Minibinder mutants against an anti-sigma factor antagonist

The target is an anti-sigma factor antagonist from Micromonosporaceae.

Target sequence: MRIVRLDDGPVTRLQLAGELDLDTGDEFEEQVARVLGDRPGELIVDLGAVTFCDSSGIDVLLAAWETAAKARVGFRVTRATGIVLRSLTVTGVHDLLSGSDREPADGRA

Starting binder sequence: GVSRADQEEIYRIIAEAFEEDVARNAGDPERAAEYRRQRERFLDNLRHHLRNGRLQERLARQLRERARREARRRGA

Co-folded model of the target and the binder:
Amino acid sequence: MRIVRLDDGPVTRLQLAGELDLDTGDEFEEQVARVLGDRPGELIVDLGAVTFCDSSGIDVLLAAWETAAKARVGFRVTRATGIVLRSLTVTGVHDLLSGSDREPADGRA
Amino acid sequence: GVSRADQEEIYRIIAEAFEEDVARNAGDPERAAEYRRQRERFLDNLRHHLRNGRLQERLARQLRERARREARRRGA
Repeated sequence: MRIVRLDDGPVTRLQLAGELDLDTGDEFEEQVARVLGDRPGELIVDLGAVTFCDSSGIDVLLAAWETAAKARVGFRVTRATGIVLRSLTVTGVHDLLSGSDREPADGRA
Repeated sequence: GVSRADQEEIYRIIAEAFEEDVARNAGDPERAAEYRRQRERFLDNLRHHLRNGRLQERLARQLRERARREARRRGA
């Protein structure tokens, strides 16, 4: 998997290419940790060149969403298509990951 | 906690949704084969993740709601 980081003011975009699965998830998590360490206003994960995303891939996307929320960094995924979009919609996480700007699910127990 | 019965139901519902995608692309054999291969890979990994992890709880909620809607259609 290839990951390209683009910074545009307060927004950091991670452009992913290839497959997001068990074998590639750690690489993605490392890049997310680096981005969040810089404390941007928003992290966008661009899935436009991702060709496959399984349950392992969805798990690391949810982990990124949770970690960004704890760091008070905006988070969303964009440009999912084809089977990747279906993976996110069938599992019910697409609305959360793509439209979660300012969601009040802060997890205060 | 998600029960094993719920895990099997989640698996079945997702498998059915991907099967619909393969069928929808039957007119393009190369694309249908791609969807079939990806369906198989997704489902193979899915059982692994249904036992644990943050995805398990969210999937259980979503697919139980879907199952309830389907049961109402049959019973109504």

All structures and outcomes described here are model predictions, and none has been checked by experiment.

The first mutant, Q38I+F42I, is predicted to bind more weakly than the starting design. In the starting binder's helix 2, Gln38 rests against target Phe52 and Ile83, while Phe42 sits among target Cys53, Asp54, Ile58, Ser87 and Thr91. The model cannot place the mutant reliably. Isoleucine may fill the aromatic ring's space poorly, but the mutations are not tested separately.

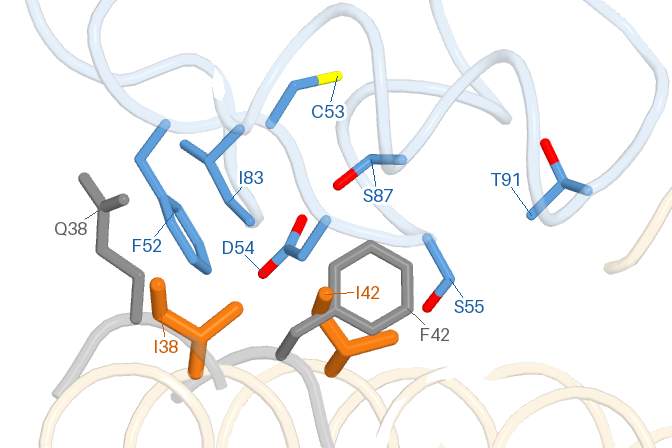
Q38I+F42I, with old side chains in gray, new ones in orange and target residues, including Phe52, Ile83 and Ser87, in blue. These views use one predicted model apiece and draw its polar contacts as dashes; the text goes by what most predictions agree on, which may be fewer bonds.

R41L+L63E is predicted to weaken binding greatly relative to the start. Binder Arg41, in helix 2, forms salt bridges with target Glu19 and Asp21 and leans on Phe52; binder Leu63, in helix 3, only grazes target Val90. No dependable complex emerges. Lost charge pairing and a new charge beside a nonpolar residue are both possible causes.

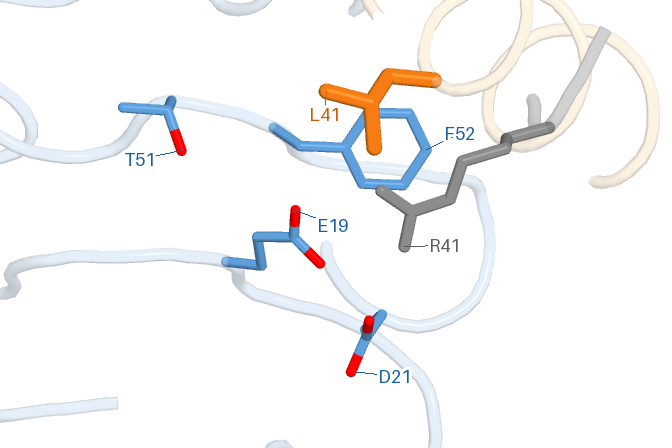
R41L, laid onto the earlier design's pose, beside target Glu19, Asp21, Thr51 and Phe52.

F42W+H49Q is predicted to stabilize the complex and becomes the best design so far. Binder Trp42 occupies the phenylalanine's site and adds hydrogen bonds to target Ser87 and the Cys53 backbone. In the loop after helix 2, binder Gln49 keeps the histidine's hydrogen bond to target Ser56 but not its packing against Ser55 and Ser56. Elsewhere, target Asp59 trades a salt bridge with binder Arg54 for a hydrogen bond to the backbone of binder Gln56. An indole, with its broad face and NH group, plausibly suits this partly polar site, though either mutation could supply the gain.

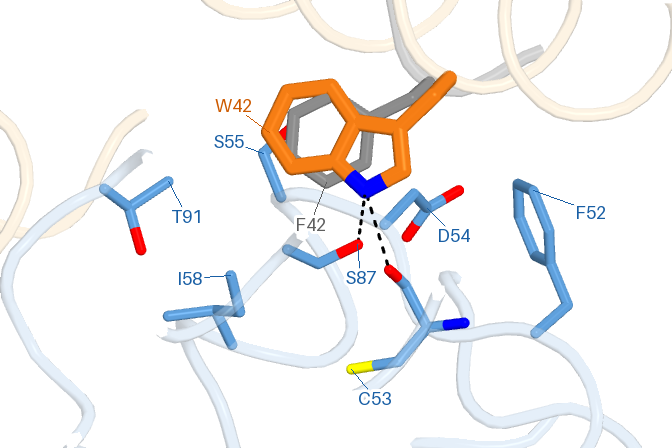
F42W among target Phe52, Cys53, Asp54, Ser55, Ile58, Ser87 and Thr91.

On this new background, R41V is disfavored by the calculation. Valine still touches target Phe52 but cannot pair with Glu19 and Asp21, and the hydrogen bonds from binder Asn45 to target Ser56 and from the binder Gln56 backbone to target Asp59 also disappear. A short, nonpolar side chain appears a poor match for this polar patch.

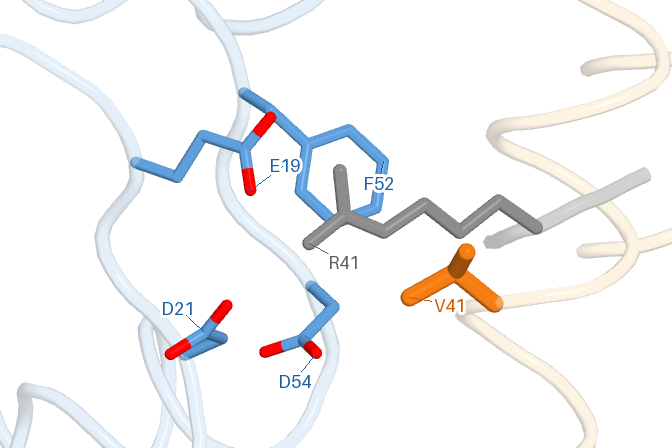
R41V beside target Glu19, Asp21, Phe52 and Asp54.

R41E+Q56H leaves predicted binding about the same and is not kept. Binder Glu41 retains contact with target Phe52 but brings a negative charge close to Glu19 and Asp21. In helix 3, binder His56 reproduces the glutamine's contacts with target Asp59, Leu62 and Glu66. The contacts do not explain why the charge reversal is tolerated, and the result cautions against treating the salt bridges as essential.

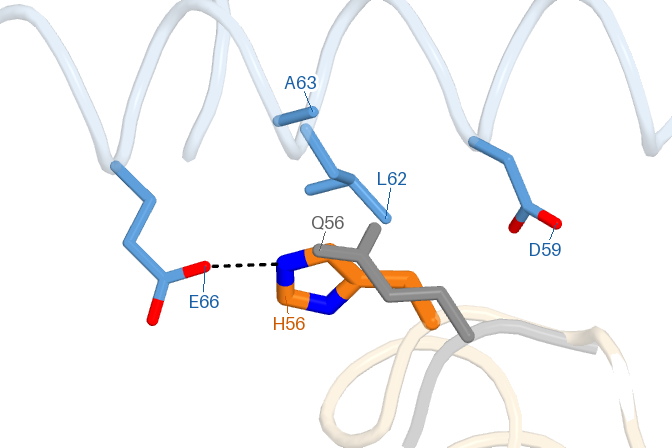
Q56H with target Asp59, Leu62, Ala63 and Glu66.

With A17G, the model finds binding about equally likely, so alanine stays. Binder Ala17, in helix 1, lies against target Val90, whereas glycine only brushes Arg86 and Val90. The methyl group's contact seems to contribute little.

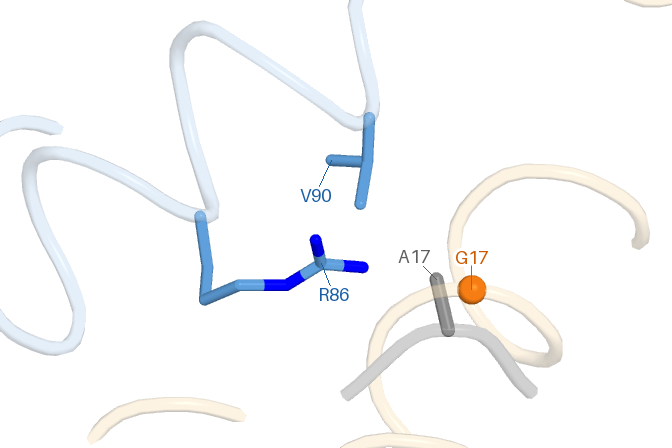
A17G next to target Arg86 and Val90.

Y35K+R39L+R41N is predicted to destabilize the complex severely. In helix 2, binder Tyr35 and Arg39 make only glancing contact with target Ile83, while Arg41 engages target Glu19, Asp21 and Phe52. The mutant has no trustworthy placement. Position 41 has the most contact to lose, but the blame cannot be divided among the mutations.

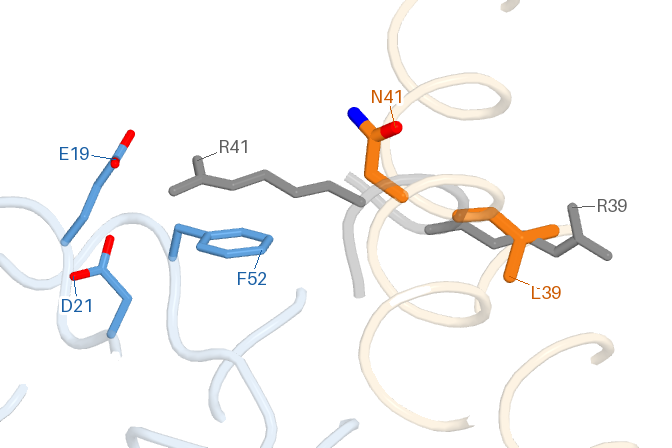
R39L+R41N, shown with target Glu19, Asp21 and Phe52.

The A17Q mutant is less likely to bind, by the model. Glutamine still meets target Val90, but binder Gln56 loses its hold on target Asp59 and binder Arg58 leaves target Trp65; binder Arg66 gains a hydrogen bond to the target Thr89 backbone. Since glycine is tolerated, position 17 may need to be small for the helices to seat well.

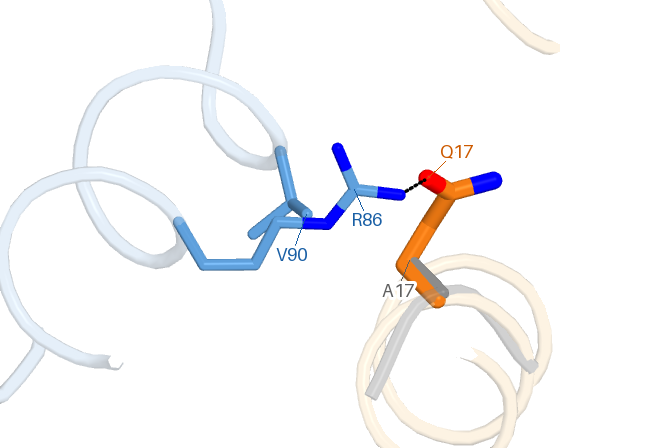
A17Q next to target Arg86 and Val90.

The calculation strongly disfavors N45L. Binder Asn45, in helix 2, sits against target Asp54 and hydrogen-bonds to Ser55 and Ser56. With leucine, the model settles on no convincing complex. Leucine is similar in size but its side chain cannot form hydrogen bonds, suggesting that polarity matters here.

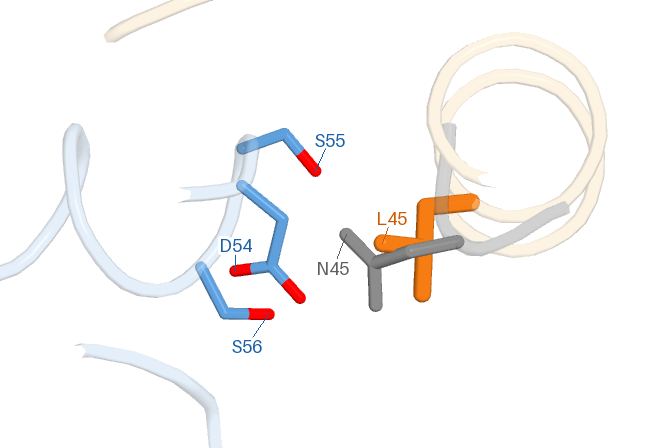
N45L facing target Asp54, Ser55 and Ser56.

Y35N+W42H is predicted to bind far more weakly. Binder Tyr35 only skims target Gly82 and Ile83, whereas Trp42 is lodged between the target's Phe52 to Ser55 stretch and its Ser87 and Thr91. How the mutant would sit is uncertain. Histidine is probably too small and polar to fill that space, although Y35N may also contribute.

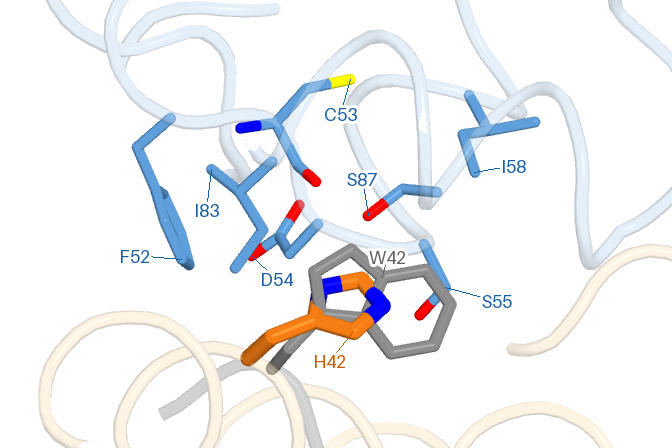
W42H among target Phe52, Cys53, Asp54, Ser55, Ile58, Ile83 and Ser87.

R41Y is predicted to weaken binding. Like valine, tyrosine keeps the contact with target Phe52 and gives up the salt bridges to Glu19 and Asp21, and again binder Asn45 loses its hydrogen bond to target Ser56. Bulk alone seems insufficient. A flexible, charged side chain may suit position 41 better, which would also fit the glutamate result.

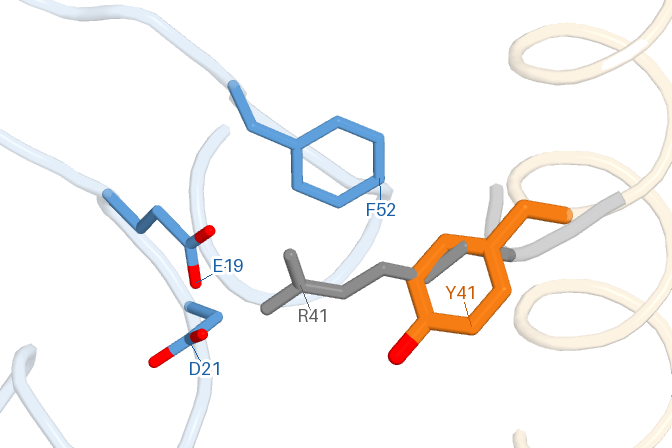
R41Y beside target Glu19, Asp21 and Phe52.

By the model, N45F makes binding less likely. It replaces the binder amide that bonds to target Ser55 and Ser56 with a large nonpolar ring, and no reliable bound arrangement results. As with leucine, the likely cost is depriving the target's polar groups of a partner.

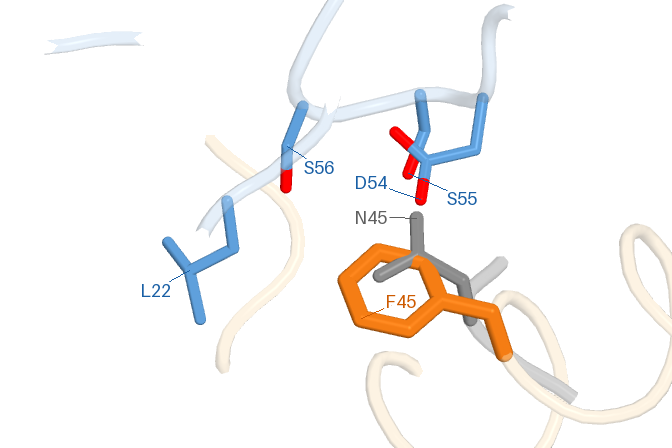
N45F with target Leu22, Asp54, Ser55 and Ser56.

F18D+R41W is heavily disfavored by the calculation. Binder Phe18, in helix 1, lies against target Ile83 and Arg86, and binder Arg41 pairs with target Glu19 and Asp21. The mutant cannot be positioned with confidence. Losing the ring at one site and the charge at the other could each do harm.

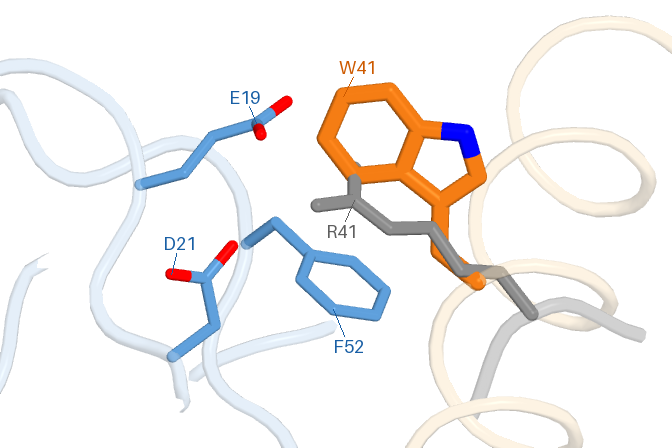
R41W, laid onto the earlier design's pose, near target Glu19, Asp21 and Phe52.

A5S+W42F+N45R is predicted to bind about as tightly as the best design so far and is not carried forward. Binder position 5, in helix 1, has no lasting target contact with either residue. Binder Phe42 fills the tryptophan's site without its hydrogen bonds, while Arg45 exchanges the asparagine's hydrogen bonds for salt bridges to target Asp21 and Asp54. A gain at position 45 may offset a loss at 42, or both changes may be nearly neutral.

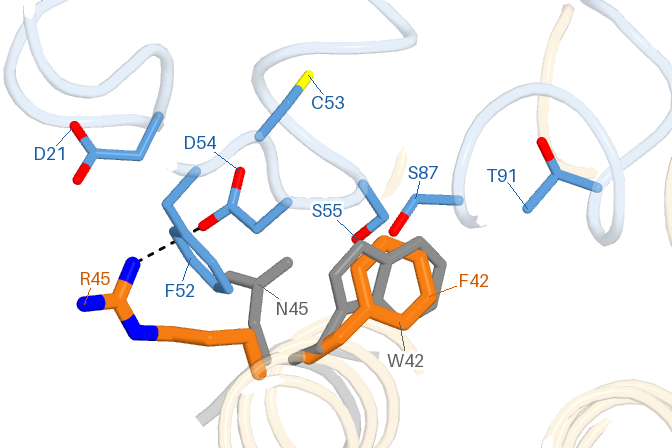
W42F+N45R with target residues including Asp21, Phe52, Asp54, Ser87 and Thr91.

I13Y is predicted to strengthen binding greatly, and this mutant becomes the best design so far. In helix 1, binder Ile13 makes no consistent contact, but tyrosine reaches target Val90, resting against it and hydrogen-bonding to its backbone. Binder Ile14 gives up its own contact with that valine, while binder Arg66 meets target Thr91 and Gly92 and binder Tyr35 meets target Ile83. The benefit probably comes from a ring long enough to cover the valine and deliver a hydroxyl to the main chain.

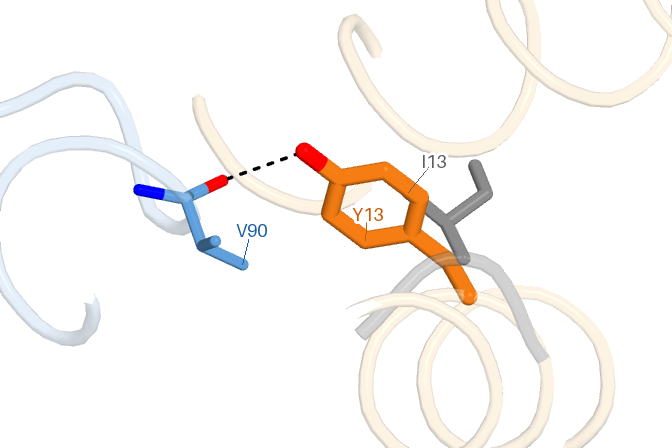
I13Y beside target Val90.

Adding F18S is predicted to destabilize the complex markedly. Binder Phe18 lies along target Ile83 and Arg86, whereas serine holds no stable contact, and the binder Ala17 backbone loses its hydrogen bond to target Arg86. New contacts elsewhere, including a salt bridge from binder Arg58 to target Glu66, do not compensate. Position 18 appears to need nonpolar bulk.

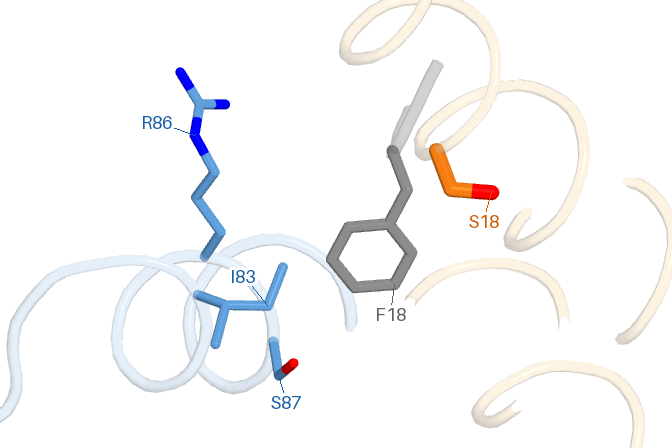
F18S with target Ile83, Arg86 and Ser87.

E9A+Q38N+N52P is favored by the calculation, and all three mutations are carried forward. Binder positions 9, in helix 1, and 52, in the loop before helix 3, have no persistent target contact before or after. The shorter binder Asn38 stays on target Ile83 but loses Phe52 and a hydrogen bond to the Thr51 backbone. Meanwhile, binder Phe18 shifts from target Ile83 and Arg86 to Ser87, and binder Glu34 reaches target Ile83. These contacts offer no clear explanation. Alanine may steady the helix and proline may stiffen the loop, but no mutant isolates either effect.

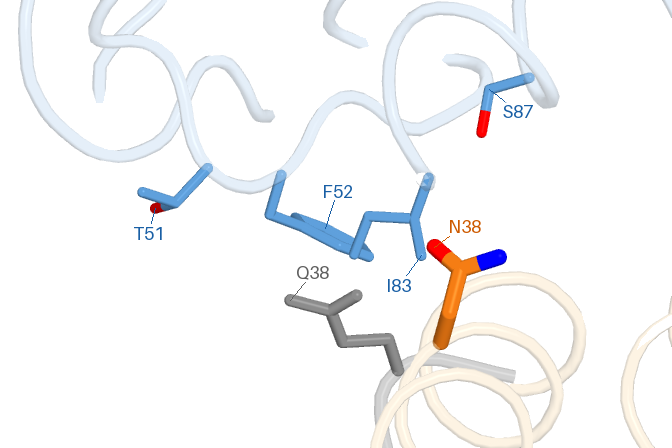
Q38N near target Thr51, Phe52, Ile83 and Ser87.

F18L makes no appreciable difference to predicted binding, and phenylalanine is retained. Binder Phe18 now rests on target Ser87 and Val90; leucine only just reaches Val90, and binder Trp42 loses touch with target Phe52. Set beside the serine result, this suggests that hydrophobic bulk matters more here than aromaticity.

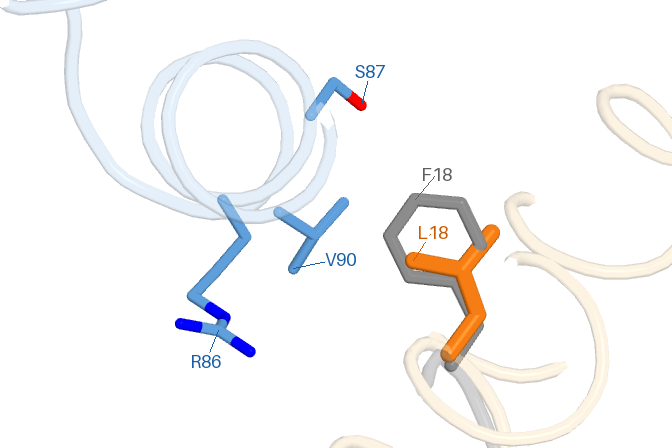
F18L with target Arg86, Ser87 and Val90.

The best design overall is E9A+I13Y+Q38N+F42W+H49Q+N52P. It is predicted to bind much more tightly than the start, and its interface is modelled with confidence.

Final binder sequence: GVSRADQEAIYRYIAEAFEEDVARNAGDPERAAEYRRNRERWLDNLRHQLRPGRLQERLARQLRERARREARRRGA

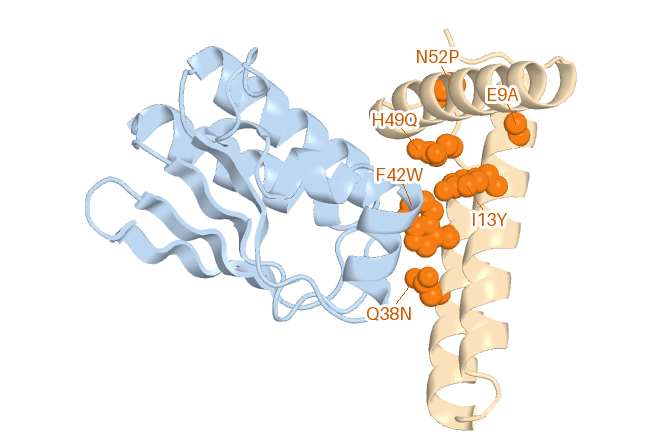
The whole final complex, with the target in pale blue, the binder in pale orange and side chains that differ from the start as orange spheres.

Against this target, the predictions favor a large aromatic residue at binder position 42, filling the site lined by target Phe52 to Ser55, Ile58, Ser87 and Thr91. Tryptophan adds hydrogen bonds there, and phenylalanine is workable. Around target Val90, they favor binder Tyr13, the clearest single improvement, together with a small residue at 17 and a sizeable hydrophobic one at 18.

On the polar side of the interface, the predictions favor a hydrogen-bonding side chain at binder position 45, facing target Asp54 to Ser56. Arginine at binder position 41, beside target Glu19 and Asp21, does better than valine or tyrosine, although glutamate is tolerated alongside Q56H. In the final model, binder Gln49 bonds to target Ser55 and Asp59, and helix 3 completes the interface, with binder Arg54 pairing with target Glu66 and binder Leu55 and Leu59 covering target Thr91.

The calculations argue against nonpolar replacements at binder positions 41 and 45, a small polar residue at 18, and a side chain as long as glutamine at 17. Isoleucine and histidine at 42 also look unfavorable, though that evidence comes only from combined mutations.